A tryptophan sits on a strand of our target, a DUF3168 domain-containing protein from Enterococcaceae, among charged side chains and aromatic loops. This is the face our nanobody is modelled against. Every structure here is predicted, and every effect comes from comparing computed interfaces, with nothing measured.

Here is the target: MKDKLSEVYDSLIRNEYISSTTKITESDEYRIKFYEYPSTGDKAGPMITIRPLKAQNDAYHGSDKELSIQFWYQIDVEGTYRTTIKQIQSEIKKEMKKMGFAQSDGGLDEYFSDTKRYVDARRYTGNTTIYDTEY

And here is the starting nanobody, numbered sequentially rather than by an antibody scheme: QVQLVQSGGGLVQAGGSLRLSCAASVRLSKSVFMGWYRQAPGKQRELVADITYSGRAFYADSGKGRFTISRDNAKNTVYLQMNRLKPEDTAVYYCHAWDILKRKDLAWGQGTQVTVSS

Predicted structure:
Amino acid sequence: MKDKLSEVYDSLIRNEYISSTTKITESDEYRIKFYEYPSTGDKAGPMITIRPLKAQNDAYHGSDKELSIQFWYQIDVEGTYRTTIKQIQSEIKKEMKKMGFAQSDGGLDEYFSDTKRYVDARRYTGNTTIYDTEY
Amino acid sequence: QVQLVQSGGGLVQAGGSLRLSCAASVRLSKSVFMGWYRQAPGKQRELVADITYSGRAFYADSGKGRFTISRDNAKNTVYLQMNRLKPEDTAVYYCHAWDILKRKDLAWGQGTQVTVSS
């Protein structure tokens, strides 16, 4: 795996509850996006946005030296049913813990009356080990 | 559309203090986080602190205990008070606004240099 964002995405879709609630009808895609959720994107169910709070390095080359890199992500869950949104974020927390992340301070847990949607946004931080490798 | 105008910054000796300000050109909705990122030479841009509309602040470990973020919603302005500055705090600091409901960056400030001499 060369990209931690893709690793997080893959972990989330392997979770049955997350994947089933975010799967786009008649598609191979999910309502899970990086950085921002497009205004033209599917909104028929719960939506997840994964955003780095710290820019990520490219993969290292030319060394077998072990490195430790800190990752910070905000993962936002939005939708019309509060209990579903809370359960999705609970499952996300379990998956992030398996990847070595812990929930950190910050984020948001609110209802927005203008849109009538709930948002549960949490932050996750962790360190991972990487190795320089040749491609 | 949204412009963030930064002020403050500059050169200060280690142990000193600086206050950064960032004003938005328009009123921001309740869904907007405001905050500060920094980028030191040769380093990646990283979150320093941010604050919700209701005033709930978050601080990265690098500035926790030394930095204080505050927000004046009536003025559409966020402030970062930086105390006990260290040479390691030397970086360009960028104000940032993110709309959690629109799921998108609204704006970045122009950047202001903070230099902490030993």

That tryptophan, target W72, lies against the binder's framework residues L47 and A60. Each mutant builds on the running best, initially this starting design, and is compared with it.

We begin with T52S in CDR2, and W98L and R103H in CDR3. T52 grazes target G107 and L108, W98 lies on target R51, and R103 meets target Y37 and E78. With these changes, the binder is predicted to hold the target less firmly. No reliable pose emerges, so contacts cannot tell us why.

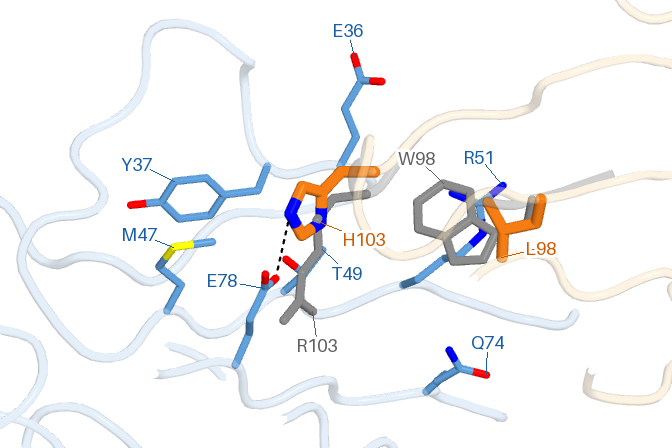
R103H and W98L, with old side chains gray and new ones orange, near target Y37, R51 and E78 in blue. In every panel, a dashed line is a polar contact in that particular model; the discussion ignores those that don't recur across predictions.

Next come W98E and R103L, along with R56K, whose CDR2 arginine hydrogen-bonds to the backbone of target G107. The modelled grip loosens sharply. The binder's placement is uncertain, and we cannot single out a culprit.

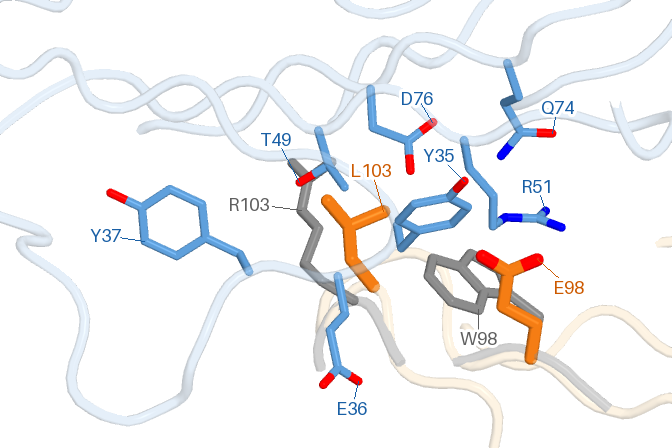
R103L and W98E, laid onto the earlier design's pose, near target Y37, R51 and D76.

Now take S31A, S54T and L101R. S31 in CDR1 and L101 in CDR3 touch target F112, while S54 has no steady partner. When these are introduced, the predicted complex is weaker. Arginine may suit that ring poorly, but we have no dependable structure to check.

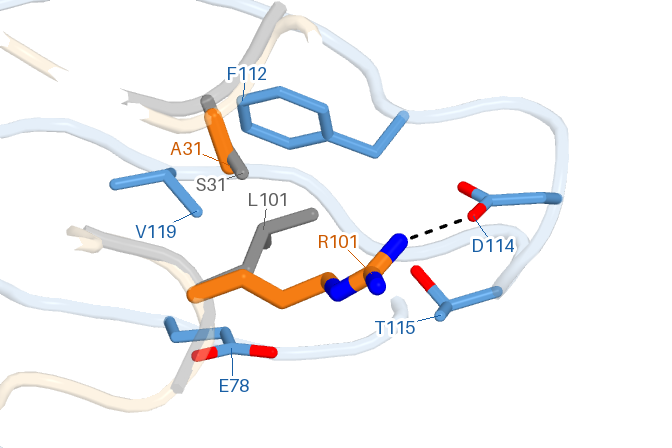
L101R and S31A around target F112.

We pair R103F with F33E, replacing a CDR1 ring that rests on target G107 and L108. With both in place, computed binding is weaker than for the running best. The pose is unsettled, though a charge beside leucine is plausibly costly.

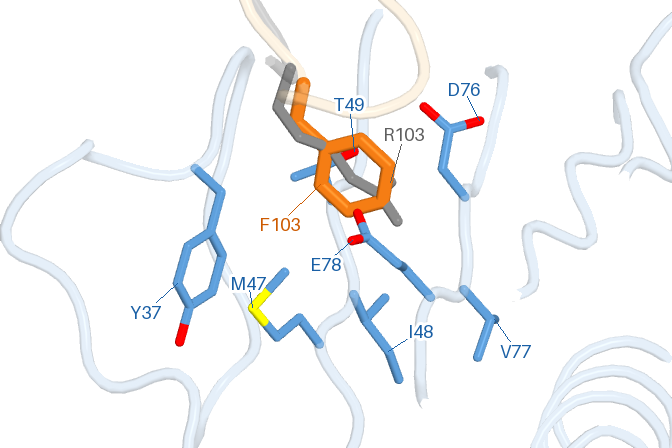
R103F near target Y37, M47 and E78.

Consider K30R, W98Y and K104H, whose original residues respectively brush target F112, lie on R51 and touch E36. Our calculations indicate that they strongly favor complex formation, and we carry all three forward. Y98 keeps a ring on target R51 and adds a hydrogen bond to D76. R30 settles against target F112, and H104 stays on target E36. The hydroxyl is a tempting explanation, but it isn't isolated here.

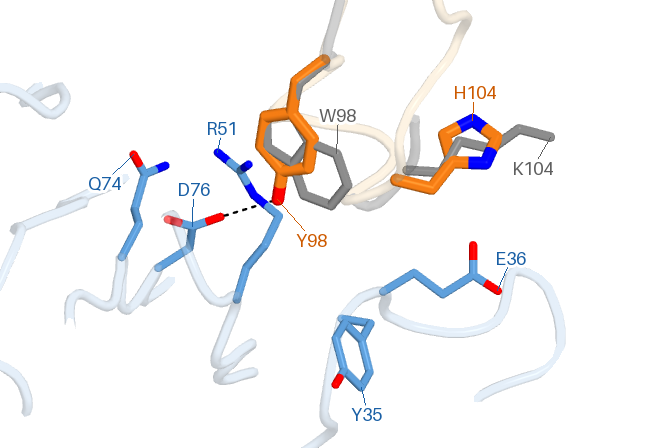
W98Y and K104H with target E36, R51 and D76.

Then we try F33Y, L101F and D105Y. F33 covers target G107 and L108, L101 touches target F112, and the binder's D105 skims target R51. Binding is expected to decrease greatly relative to the running best. The larger side chains may crowd the interface, although no trustworthy pose shows it.

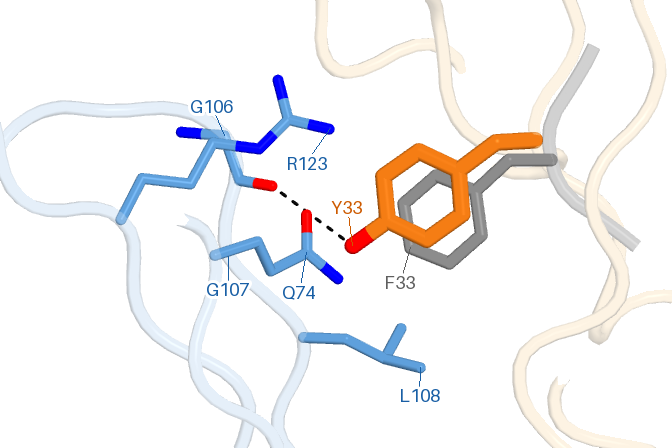
F33Y beside target G107, L108 and R123.

Here we combine D105L with I100L in CDR3, where isoleucine nestles among target D76, L108, F112 and V119. The modelled binder holds the target far less firmly. L100 misses target F112 and V119, L105 finds no lasting contact, and binder R103 loses hydrogen bonds to the target backbone. Isoleucine's branching may help seat the loop.

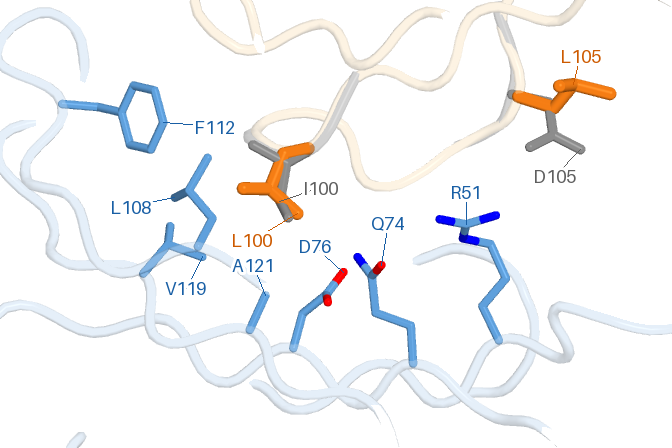
I100L and D105L with target R51, D76, F112 and V119.

Turn to S31G, D50N and T52V. S31 touches target F112, D50 in CDR2 forms a salt bridge with target R123, and T52 grazes target G107 and L108. The predicted grip loosens greatly. N50 offers target R123 only a hydrogen bond, while G31 and V52 scarcely reach the target. Losing the charge pair probably contributes.

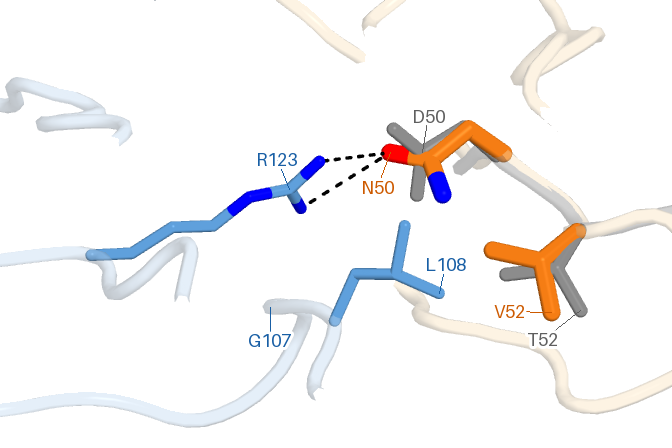
T52V and D50N with target G107, L108 and R123.

What about R103F alone? The arginine currently lies along target Y37, T49 and D76, hydrogen-bonding to them and pairing with E78. When phenylalanine is introduced, the computed complex is weaker. The ring packs broadly, reaching target M47, but gives up the salt bridge and side-chain hydrogen bonds. Packing apparently cannot replace them.

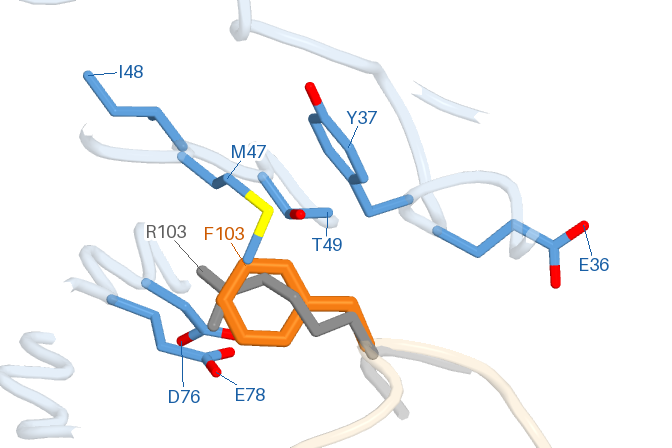
R103F among target Y37, M47, T49 and E78.

At the same position we try R103K, together with Y53A at a CDR2 residue with no steady target contact. Predicted binding is stronger than for the running best, and both changes stay. K103 keeps the salt bridge to target E78 and the backbone bond to target Y37, and also touches M47. A53 remains unengaged. Lysine may fit more neatly, but either change could be responsible.

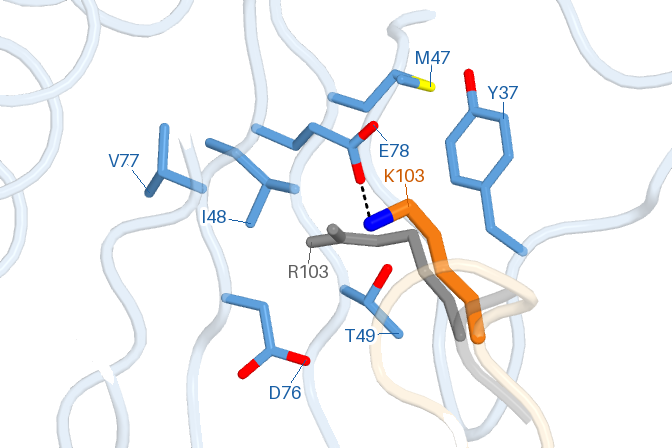
R103K with target Y37, M47 and E78.

Now S31K, beside target F112, joins F58W in CDR2, where phenylalanine rests on target W72, D105 and G106. Our calculations indicate that this pair disfavors complex formation. K31 still touches target F112, and W58 adds contacts with target S104 and R123. However, binder Y37 and Y98 lose their hydrogen bonds to target R51 and D76, so the bigger ring may shift the binder.

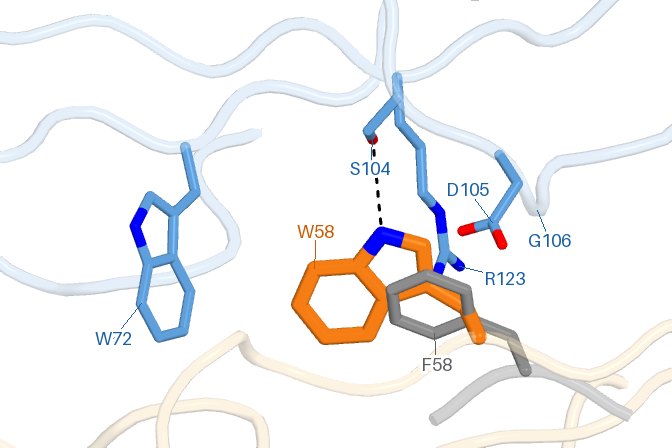
F58W with target W72, S104 and R123.

F58L comes with Y98L, replacing the tyrosine that engages target R51 and D76. Binding is expected to fall far below the running best. L58 leaves target W72, L98 touches target R51 without bonding to D76, and K103 loses its backbone bond. Removing both rings may unsettle the fit across the sheet.

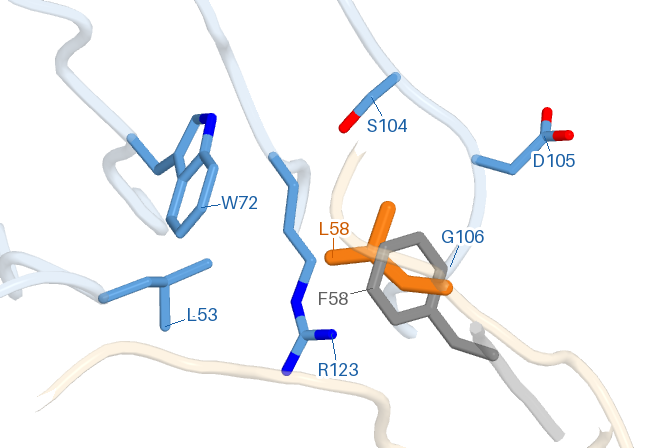
F58L near target W72, D105 and R123.

Next are R30W, L101M and H104L. R30 now forms a salt bridge with target E110, while L101 and H104 touch target F112 and E36. The binder is predicted to hold the target less firmly. M101 reaches further and L104 keeps its contact, but W30 merely brushes target F112. The missing salt bridge may outweigh the added packing.

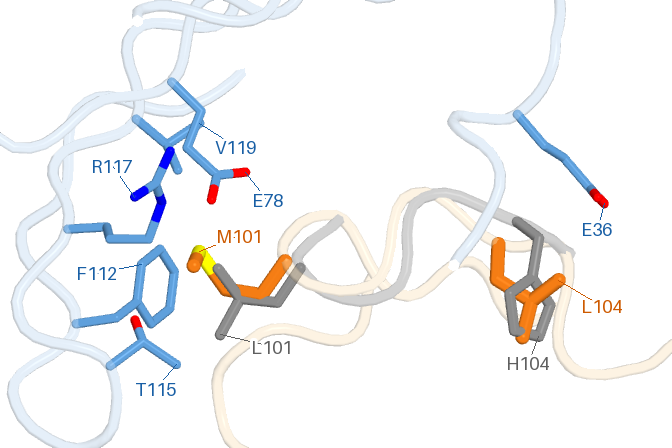
L101M and H104L with target E36, F112 and T115.

Take Y98F and L101F, altering the residues that bond to target D76 and rest on target F112. The modelled grip loosens sharply. F98 stays on target R51 without the hydrogen bond, and F101 trades target F112 for E78, T115 and R117. Either loss could matter.

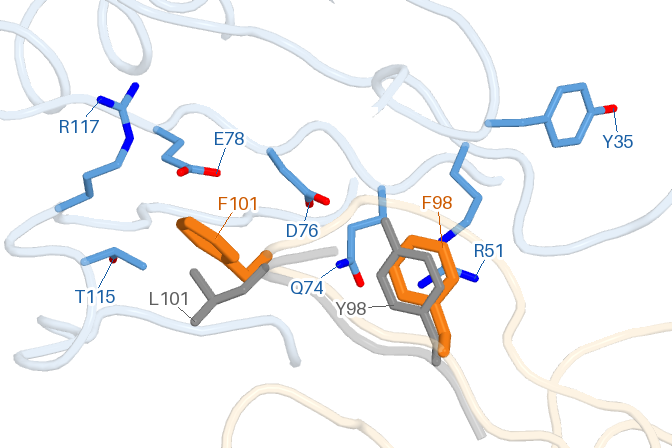
L101F and Y98F with target R51, D76, T115 and R117.

We try T52I alone, where threonine lightly touches target G107 and L108. When it is introduced, the predicted complex is tighter, and we keep it. I52 only skims those residues and target E110, while binder I100 comes off target L108. The contacts don't explain this gain.

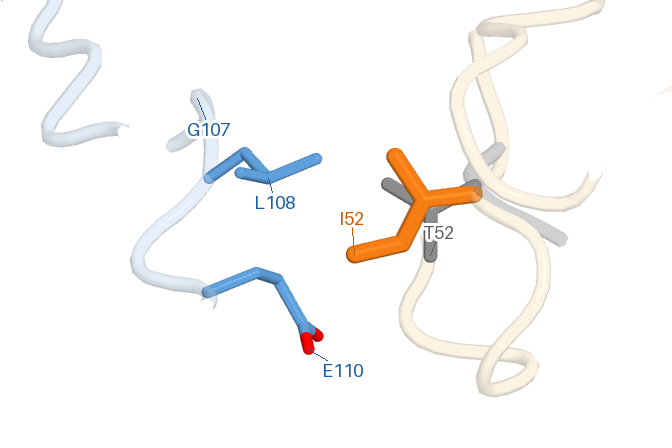
T52I beside target G107, L108 and E110.

Consider R30H, S54R and H104N. R30 engages target E110, F112 and the Y111 backbone, S54 has no steady partner, and H104 touches target E36. With these in place, computed binding is weaker than for the running best. R54 takes over the salt bridge and N104 keeps its contact, but H30 retains only target F112, and binder F33 loses its packing. Pairing with E110 from elsewhere seems not to compensate.

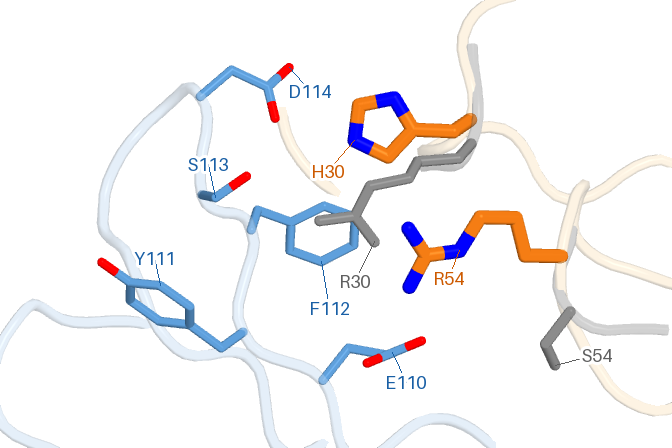
R30H and S54R near target E110, Y111 and F112.

Now F58T removes the ring lying on target W72, D105 and G106. Our calculations indicate that it is about neutral toward complex formation, so the running best stands. T58 keeps target D105 and G106 but leaves W72, suggesting that this ring contact is dispensable. Binder Y98 also loses its bond to target D76, a caution against overrating that bond.

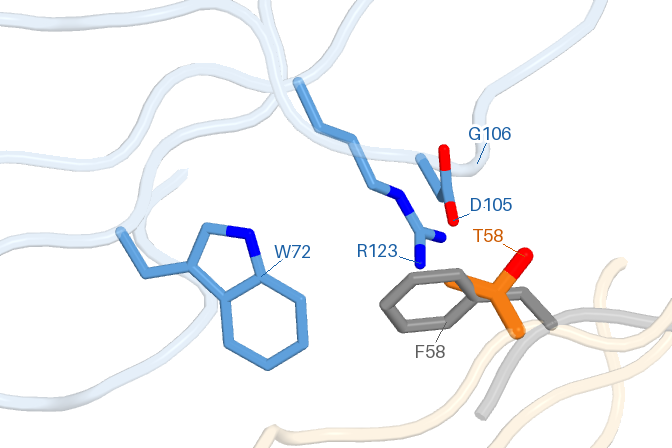
F58T with target W72, D105 and G106.

The best design overall carries K30R, T52I, Y53A, W98Y, R103K and K104H. It has a confidently modelled interface and is predicted to bind far better than the start.

Its sequence is: QVQLVQSGGGLVQAGGSLRLSCAASVRLSRSVFMGWYRQAPGKQRELVADIIASGRAFYADSGKGRFTISRDNAKNTVYLQMNRLKPEDTAVYYCHAYDILKKHDLAWGQGTQVTVSS

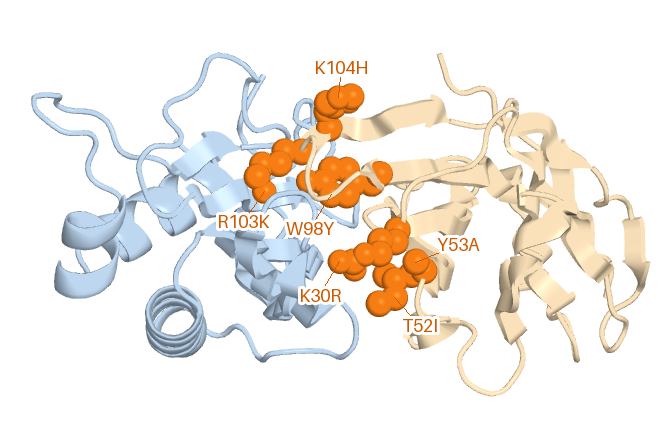
The final complex, with target pale blue, binder pale orange and side chains that differ from the start as orange spheres.

So what does this target want? In the models, binder R45 and L47 make backbone bonds with target A55 and L53, a framework foundation that no mutant tests. Around it, the predictions favor matched charges: binder R30 against target E110, D50 against target R123, and a positive residue at 103, lysine in our best design, against target E78. They also favor tyrosine at binder position 98 over target R51 and D76, isoleucine at 52 and 100, and leucine at 101 beside target F112. Position 58 can do without a ring.

The predictions disfavor giving up those salt bridges for more packing, and they disfavor mutants that replace F33 or Y98 or put a ring at 101. Most of that evidence comes from grouped changes, so the firmest predicted lessons are to choose isoleucine over threonine at 52 and to avoid trading the charge at 103 for phenylalanine.